User: An isoleucine sits on a helix amid the polar and acidic side chains of this site, on a response regulator from Caballeronia. How does a 78-residue minibinder meet that surface?

Target: GPDHAERRHADTRAGNETILVVDDRPDVAEVAAINLQQGGYKTIVAHGAHDALEELSRHPEIELLFTDLIMPGGMNGVMLAQEARRRKPLLRVLLTTGYADTSIARNDLDGTEFPVLHKPYQAIELRAAISQALHNPGTDS

Starting binder: PPTAEERQQMIDLLDQLLEVVQFYVRRAERVGKEAVRGPMDRLRRLFRRIRREALRRFDDAEIDRYLAEIDRLLRAAE

Co-folded model of the target and the binder:
Amino acid sequence: GPDHAERRHADTRAGNETILVVDDRPDVAEVAAINLQQGGYKTIVAHGAHDALEELSRHPEIELLFTDLIMPGGMNGVMLAQEARRRKPLLRVLLTTGYADTSIARNDLDGTEFPVLHKPYQAIELRAAISQALHNPGTDS
Amino acid sequence: PPTAEERQQMIDLLDQLLEVVQFYVRRAERVGKEAVRGPMDRLRRLFRRIRREALRRFDDAEIDRYLAEIDRLLRAAE
Repeated sequence: GPDHAERRHADTRAGNETILVVDDRPDVAEVAAINLQQGGYKTIVAHGAHDALEELSRHPEIELLFTDLIMPGGMNGVMLAQEARRRKPLLRVLLTTGYADTSIARNDLDGTEFPVLHKPYQAIELRAAISQALHNPGTDS
Repeated sequence: PPTAEERQQMIDLLDQLLEVVQFYVRRAERVGKEAVRGPMDRLRRLFRRIRREALRRFDDAEIDRYLAEIDRLLRAAE
């Protein structure tokens, strides 16, 4: 048993993490935001990579970037995530990609350390992936 | 006319919307409709917008089946 629930490490407020949701299609972003809010997360929505970077600057409380991989406008989700991490090294990232063109997704994702959630996904899968991304990045030393 | 990619994007969106609606319907059954009223009202407004776009752009039996199922669930939860 882990039991370290008895430690007072971090009176962590469950469900208070702020997620930046990025998708150029407003209805898609809203569905994702509703799902995350049901899990207790706060959400900020942006509809493009440059808007996302602007929101990231305005909201230091953002702890995770959840972005679609394919977006118009010259900066895709991998490029956005890389730039966001350059600006905020502790930022967590979860990429998502639509219908299973896995060969294209693989080519865009080779060499990246960012986790990917493939569409379609169930609501519980999104929240699990978000939780994992918040814990994942080598906190284990 | 919509492309195959645009069609698939609508289907993916409807599938995700269906999943979220199903979750809240099951939650309403466990903990009561009032506990989920806010999210359900948001989902109804969102669904109405998506349905309008879907019917405007597509004449597609699979899309129609998604729309009908989501509508059925949202009505049952009223």

Advisor: That isoleucine is the target's I34. The binder's first helix lays L13, L17 and V20 along the target's V28, V31 and I34, while Q16 and E19 reach the loop residues Y121 and Q122. Its second helix brings L43 and L46 to the same hydrophobic strip, with R42 and R49 along the polar edge. All structures here are computed, and each effect reflects a prediction model's assessment of the interface rather than a measurement.

User: What does Q16N do in the binder's first helix?

Advisor: Predicted affinity is higher. Glutamine rests against the target's Y121, whereas asparagine, one carbon shorter, only grazes Y121 and V31. These lighter contacts do not explain the gain. Q16N enters the parent sequence, the best design so far, on which each new variant is built and against which it is judged.

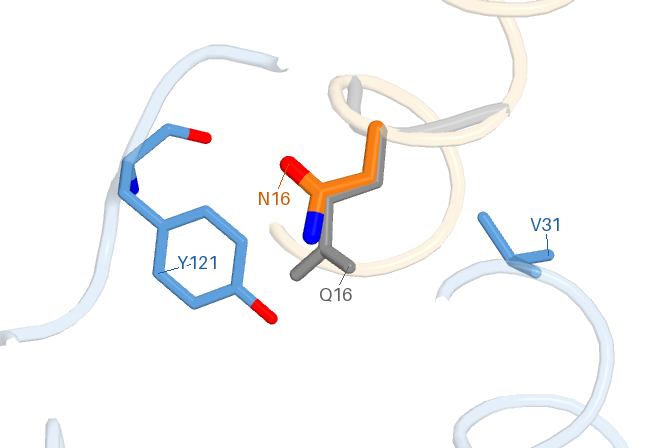
Q16N near the target's V31 and Y121, with the old binder laid onto the new pose, the old side chain gray, the new one orange and target residues blue. These views use one predicted model apiece and draw its polar contacts as dashes; only those that persist from model to model count as bonds in the text.

User: And E19N, a turn further along?

Advisor: It lowers predicted affinity. The binder's E19 lies against the target's Q122 and hydrogen-bonds to the backbone of A123. Asparagine bonds to Q122 instead, and the binder's L13 and V20 lose contact with the target's V31 and I34, respectively. A carboxylate may suit the backbone at A123 better than a neutral amide does.

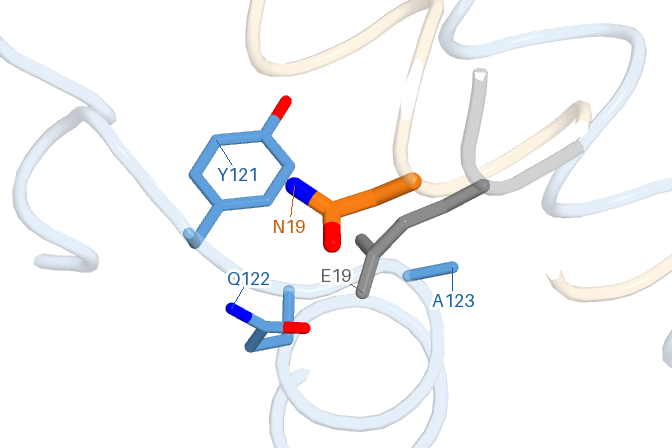
E19N beside the target's Y121, Q122 and A123.

User: What about L43F in the second helix?

Advisor: Predicted affinity is far lower. Leucine sits against the target's I34, but with phenylalanine the binder cannot be placed reliably, so there are no new contacts to interpret. The rigid ring may be too bulky for this space.

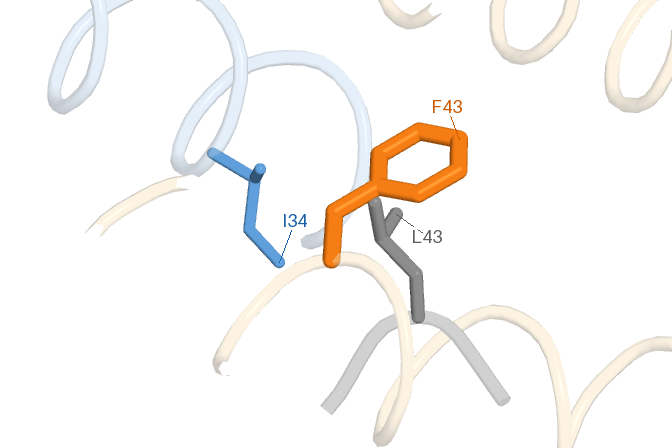
L43F with the target's I34.

User: How does E19R fare?

Advisor: This variant has much lower predicted affinity. Arginine lies along the target's Y121 and Q122 without the hydrogen bond to A123, and again the binder's L13 parts from V31 and its V20 from I34. Arginine cannot accept a hydrogen bond from a backbone NH as glutamate can, which plausibly contributes. E19 stays.

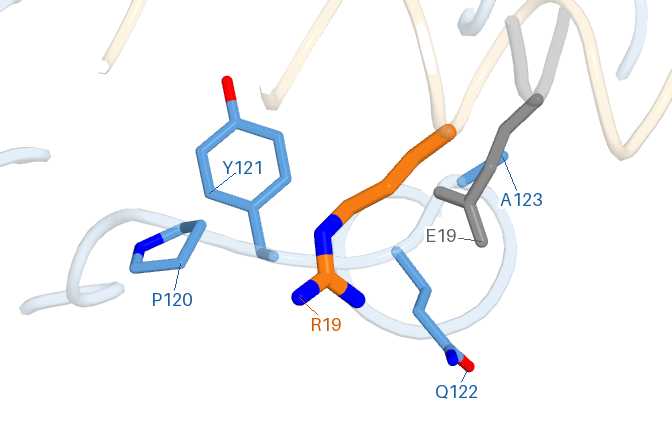
E19R among the target's P120, Y121, Q122 and A123.

User: What happens with F23G in the first helix?

Advisor: Predicted affinity rises. The phenylalanine ring leans on the target's Q38, while glycine hydrogen-bonds to Q38 through its backbone. The binder's neighboring Y24 also gains contact with the target's I34 and a hydrogen bond to its backbone. Glycine usually costs helix stability, but removing the ring may let this stretch settle closer. The parent sequence now carries Q16N+F23G.

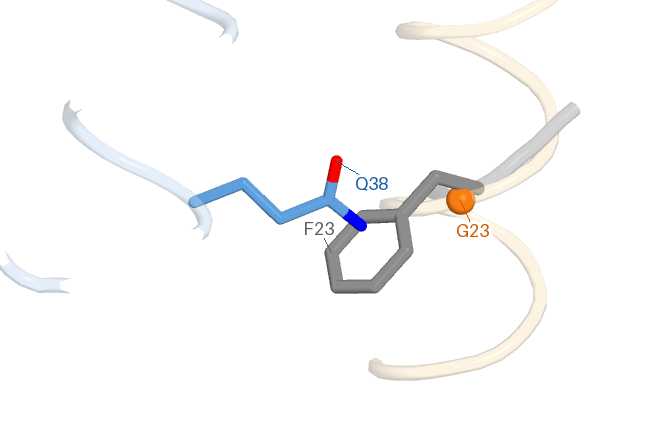
F23G next to the target's Q38.

User: And L13V, earlier in that helix?

Advisor: The result is lower predicted affinity. Leucine spans the target's D27, V28 and V31, whereas valine only brushes V28 and V31. Both are hydrophobic, so the likely issue is reach, perhaps along with valine's weaker preference for helices.

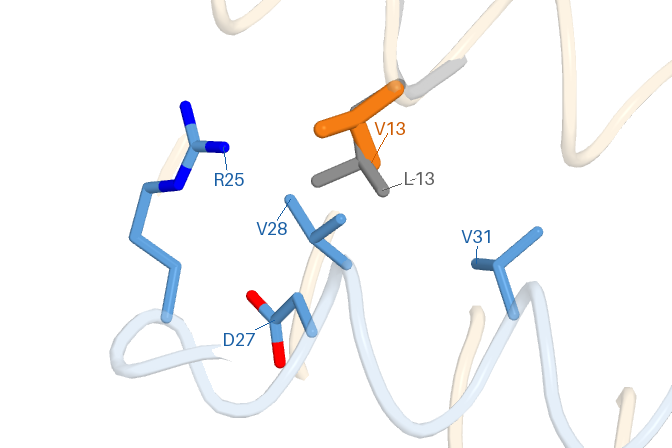
L13V with the target's R25, D27, V28 and V31.

User: What does R42K do in the second helix?

Advisor: Predicted affinity is about the same. Arginine forms a salt bridge with the target's E30, rests on I34 and hydrogen-bonds to Q37. Lysine just skims I34 and Q37, and the binder's Y24 loses its bond to the I34 backbone. The contacts do not show why these losses cost so little. The parent sequence keeps R42.

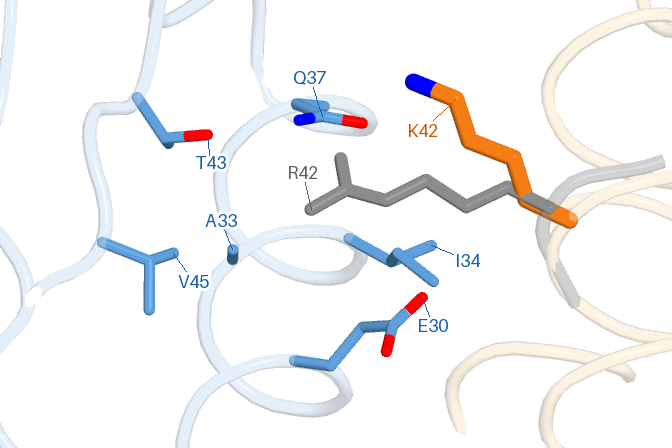
R42K with the target's E30, A33, I34, Q37, T43 and V45.

User: How does E19R behave now that the parent sequence includes F23G?

Advisor: Predicted affinity is lower here too, though the drop is smaller. Glutamate touches the target's Q122 and A123 and bonds to the A123 backbone, while arginine keeps only the Q122 contact. Losing the same bond in both backgrounds supports the idea that it matters.

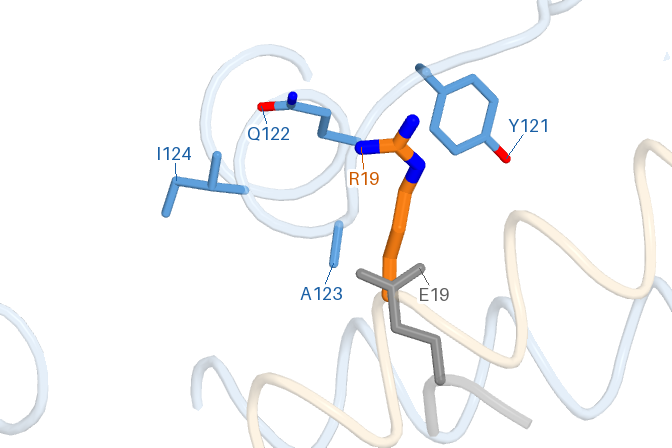
E19R beside the target's Y121, Q122, A123 and I124.

User: What about Y24F in the first helix?

Advisor: Predicted affinity falls. Tyrosine lies against the target's I34 and Q38 and hydrogen-bonds to their backbone. Phenylalanine preserves the packing but loses the bonding. Since the side chains differ only by a hydroxyl, that polar group appears to be a useful part of the residue.

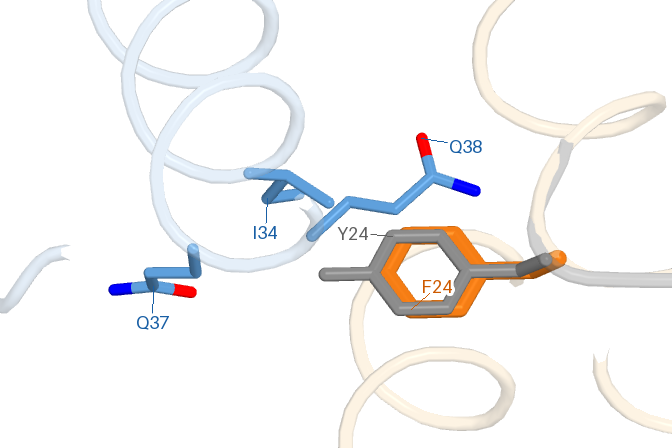
Y24F with the target's I34, Q37 and Q38.

User: And L46H in the second helix?

Advisor: This replacement gives lower predicted affinity. Leucine fits against the target's D27, E30 and V31, but histidine touches only E30, and the binder's R49 loses its salt bridge to E30. A flat, polar ring probably covers V31 and the carbon portions of the acidic side chains less well.

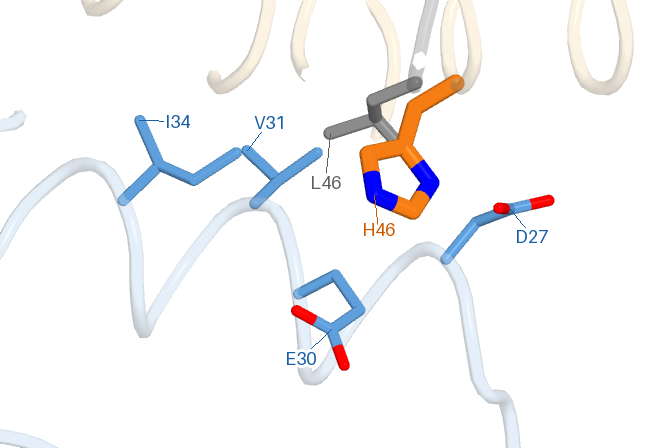
L46H among the target's D27, E30, V31 and I34.

User: What comes of L43W?

Advisor: Predicted affinity drops sharply. Leucine's contact with the target's I34 gives way to a complex with no dependable arrangement, as with phenylalanine. Both results suggest there is little room for an aromatic ring, though neither reveals a specific clash.

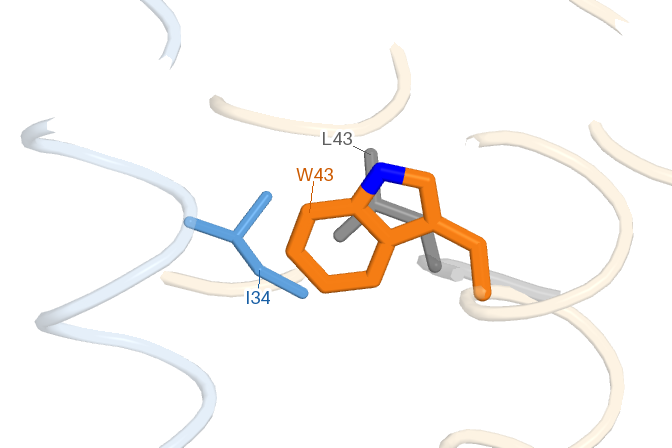
L43W with the target's I34.

User: How does Y24E turn out?

Advisor: It has higher predicted affinity. Glutamate gives up tyrosine's packing and backbone bonds at the target's I34 and Q38, and makes a hydrogen bond to Q38. The binder's G23 loses its backbone bond to Q38, while V20 gains one and also packs against that residue. Taken with Y24F, this suggests that hydrogen bonding matters more here than a ring. The parent sequence becomes Q16N+F23G+Y24E.

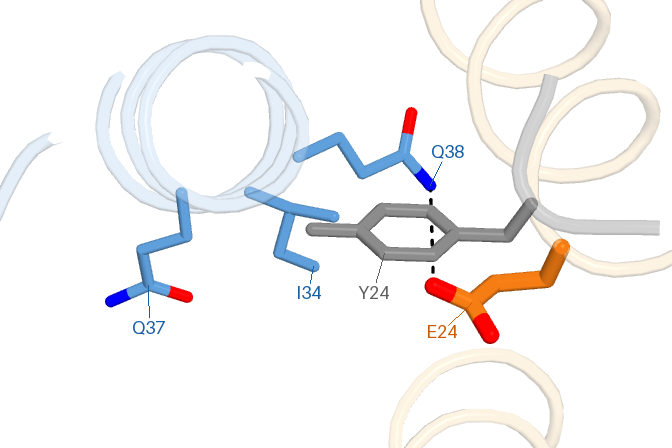
Y24E with the target's I34, Q37 and Q38.

User: What is the effect of L46K?

Advisor: Predicted affinity is much lower. Lysine forms a salt bridge with the target's E30 and touches I34, abandoning leucine's contacts with D27 and V31. Meanwhile the binder's R42 loses its hold on E30, I34 and Q37. The new charge may compete with R42 while leaving a hydrophobic spot uncovered, so an added salt bridge need not be a net gain.

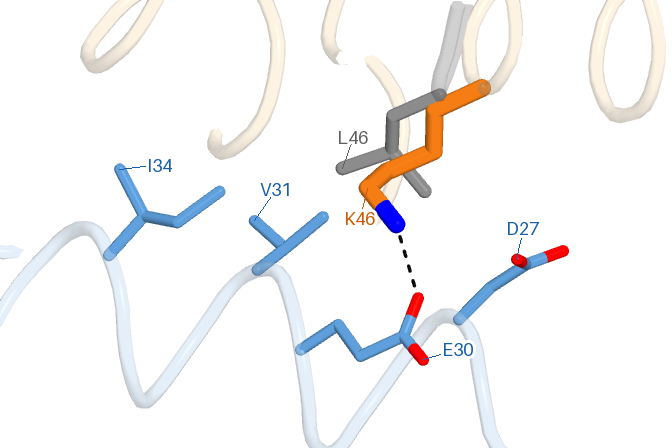
L46K among the target's D27, E30, V31 and I34.

User: And Q8R, near the start of the first helix?

Advisor: Predicted affinity is essentially unchanged. Neither glutamine nor arginine makes a lasting contact with the target, which fits a position outside the interface. The parent sequence retains Q8.

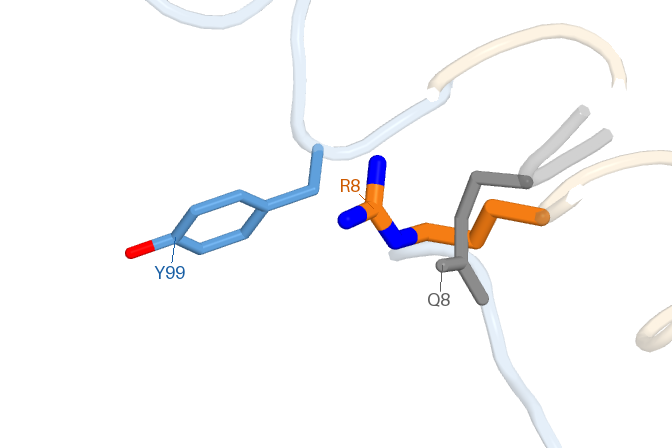
Q8R with the target's Y99.

User: What does E19D do?

Advisor: It leaves predicted affinity about level. Aspartate loses glutamate's contact with the target's Q122 but still touches A123 and bonds to its backbone. Elsewhere, the binder's E53 comes near the like-charged D27 of the target. Set beside asparagine and arginine, this suggests the carboxylate counts for more than side-chain length. E19 remains.

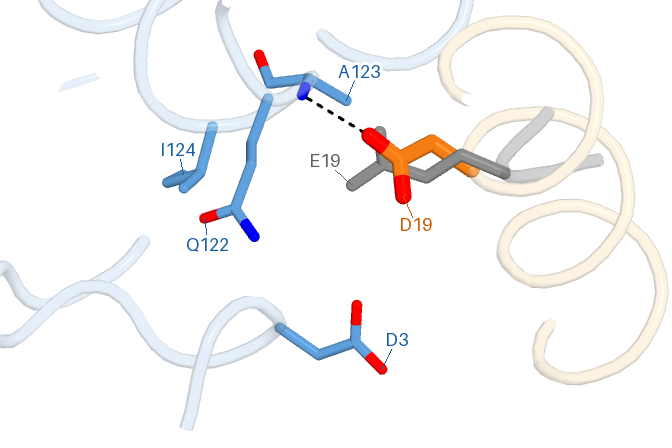
E19D with the target's D3, Q122, A123 and I124.

User: And L46A?

Advisor: Predicted affinity is lower. Where leucine covers the target's D27, E30 and V31, alanine hardly reaches D27. The binder's R49 loses its salt bridge to E30 and its V20 stops packing against Q38, although its E53 gains a salt bridge with the target's R25. Like histidine and lysine, alanine points to a need for a sizable nonpolar side chain here.

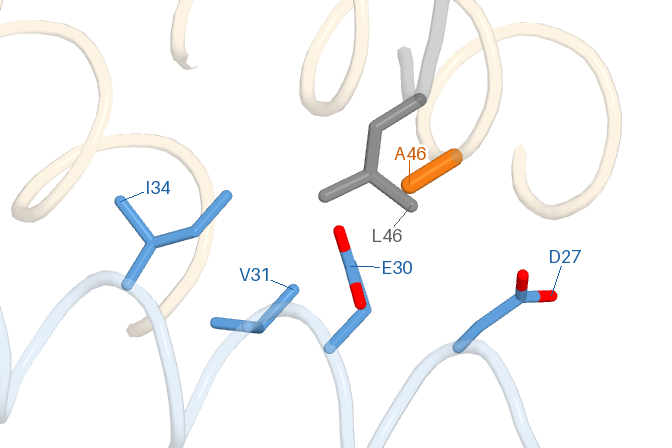
L46A among the target's D27, E30, V31 and I34.

User: Which design is best overall, and what does this target want from a binder?

Advisor: The best is Q16N+F23G+Y24E, with far higher predicted affinity than the starting binder and a confidently modelled interface.

Final binder: PPTAEERQQMIDLLDNLLEVVQGEVRRAERVGKEAVRGPMDRLRRLFRRIRREALRRFDDAEIDRYLAEIDRLLRAAE

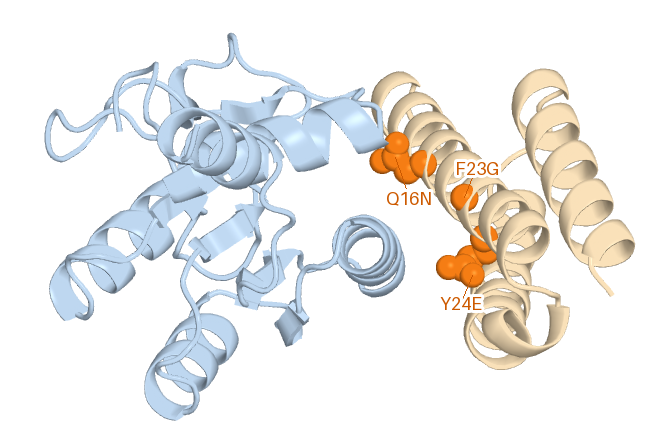
The whole final complex, with the target pale blue, the binder pale orange and the replacements Q16N+F23G+Y24E as orange spheres.

The predictions favor an aliphatic center, made of the binder's L13, L17, V20, L43 and L46, over the target's V28, V31 and I34. Leucine is preferred to valine at position 13, to large aromatics at 43, and to small, polar or charged residues at 46. L17 and V20 are never varied, so their roles rest on contacts alone.

Around that center, they favor an acidic side chain at binder position 19 for the target's A123 backbone, and asparagine over glutamine at 16. Near the target's Q38, they prefer glycine to phenylalanine at 23 and a hydrogen-bonding residue at 24, with glutamate the best of those tried. The binder's R42 and R49 pair with the acidic edge formed by the target's D27 and E30, though lysine is tolerated at 42, and its I50 rests against D27. The choices most costly to predicted affinity, and so the ones to avoid, are an aromatic ring at 43, lysine at 46 and arginine at 19.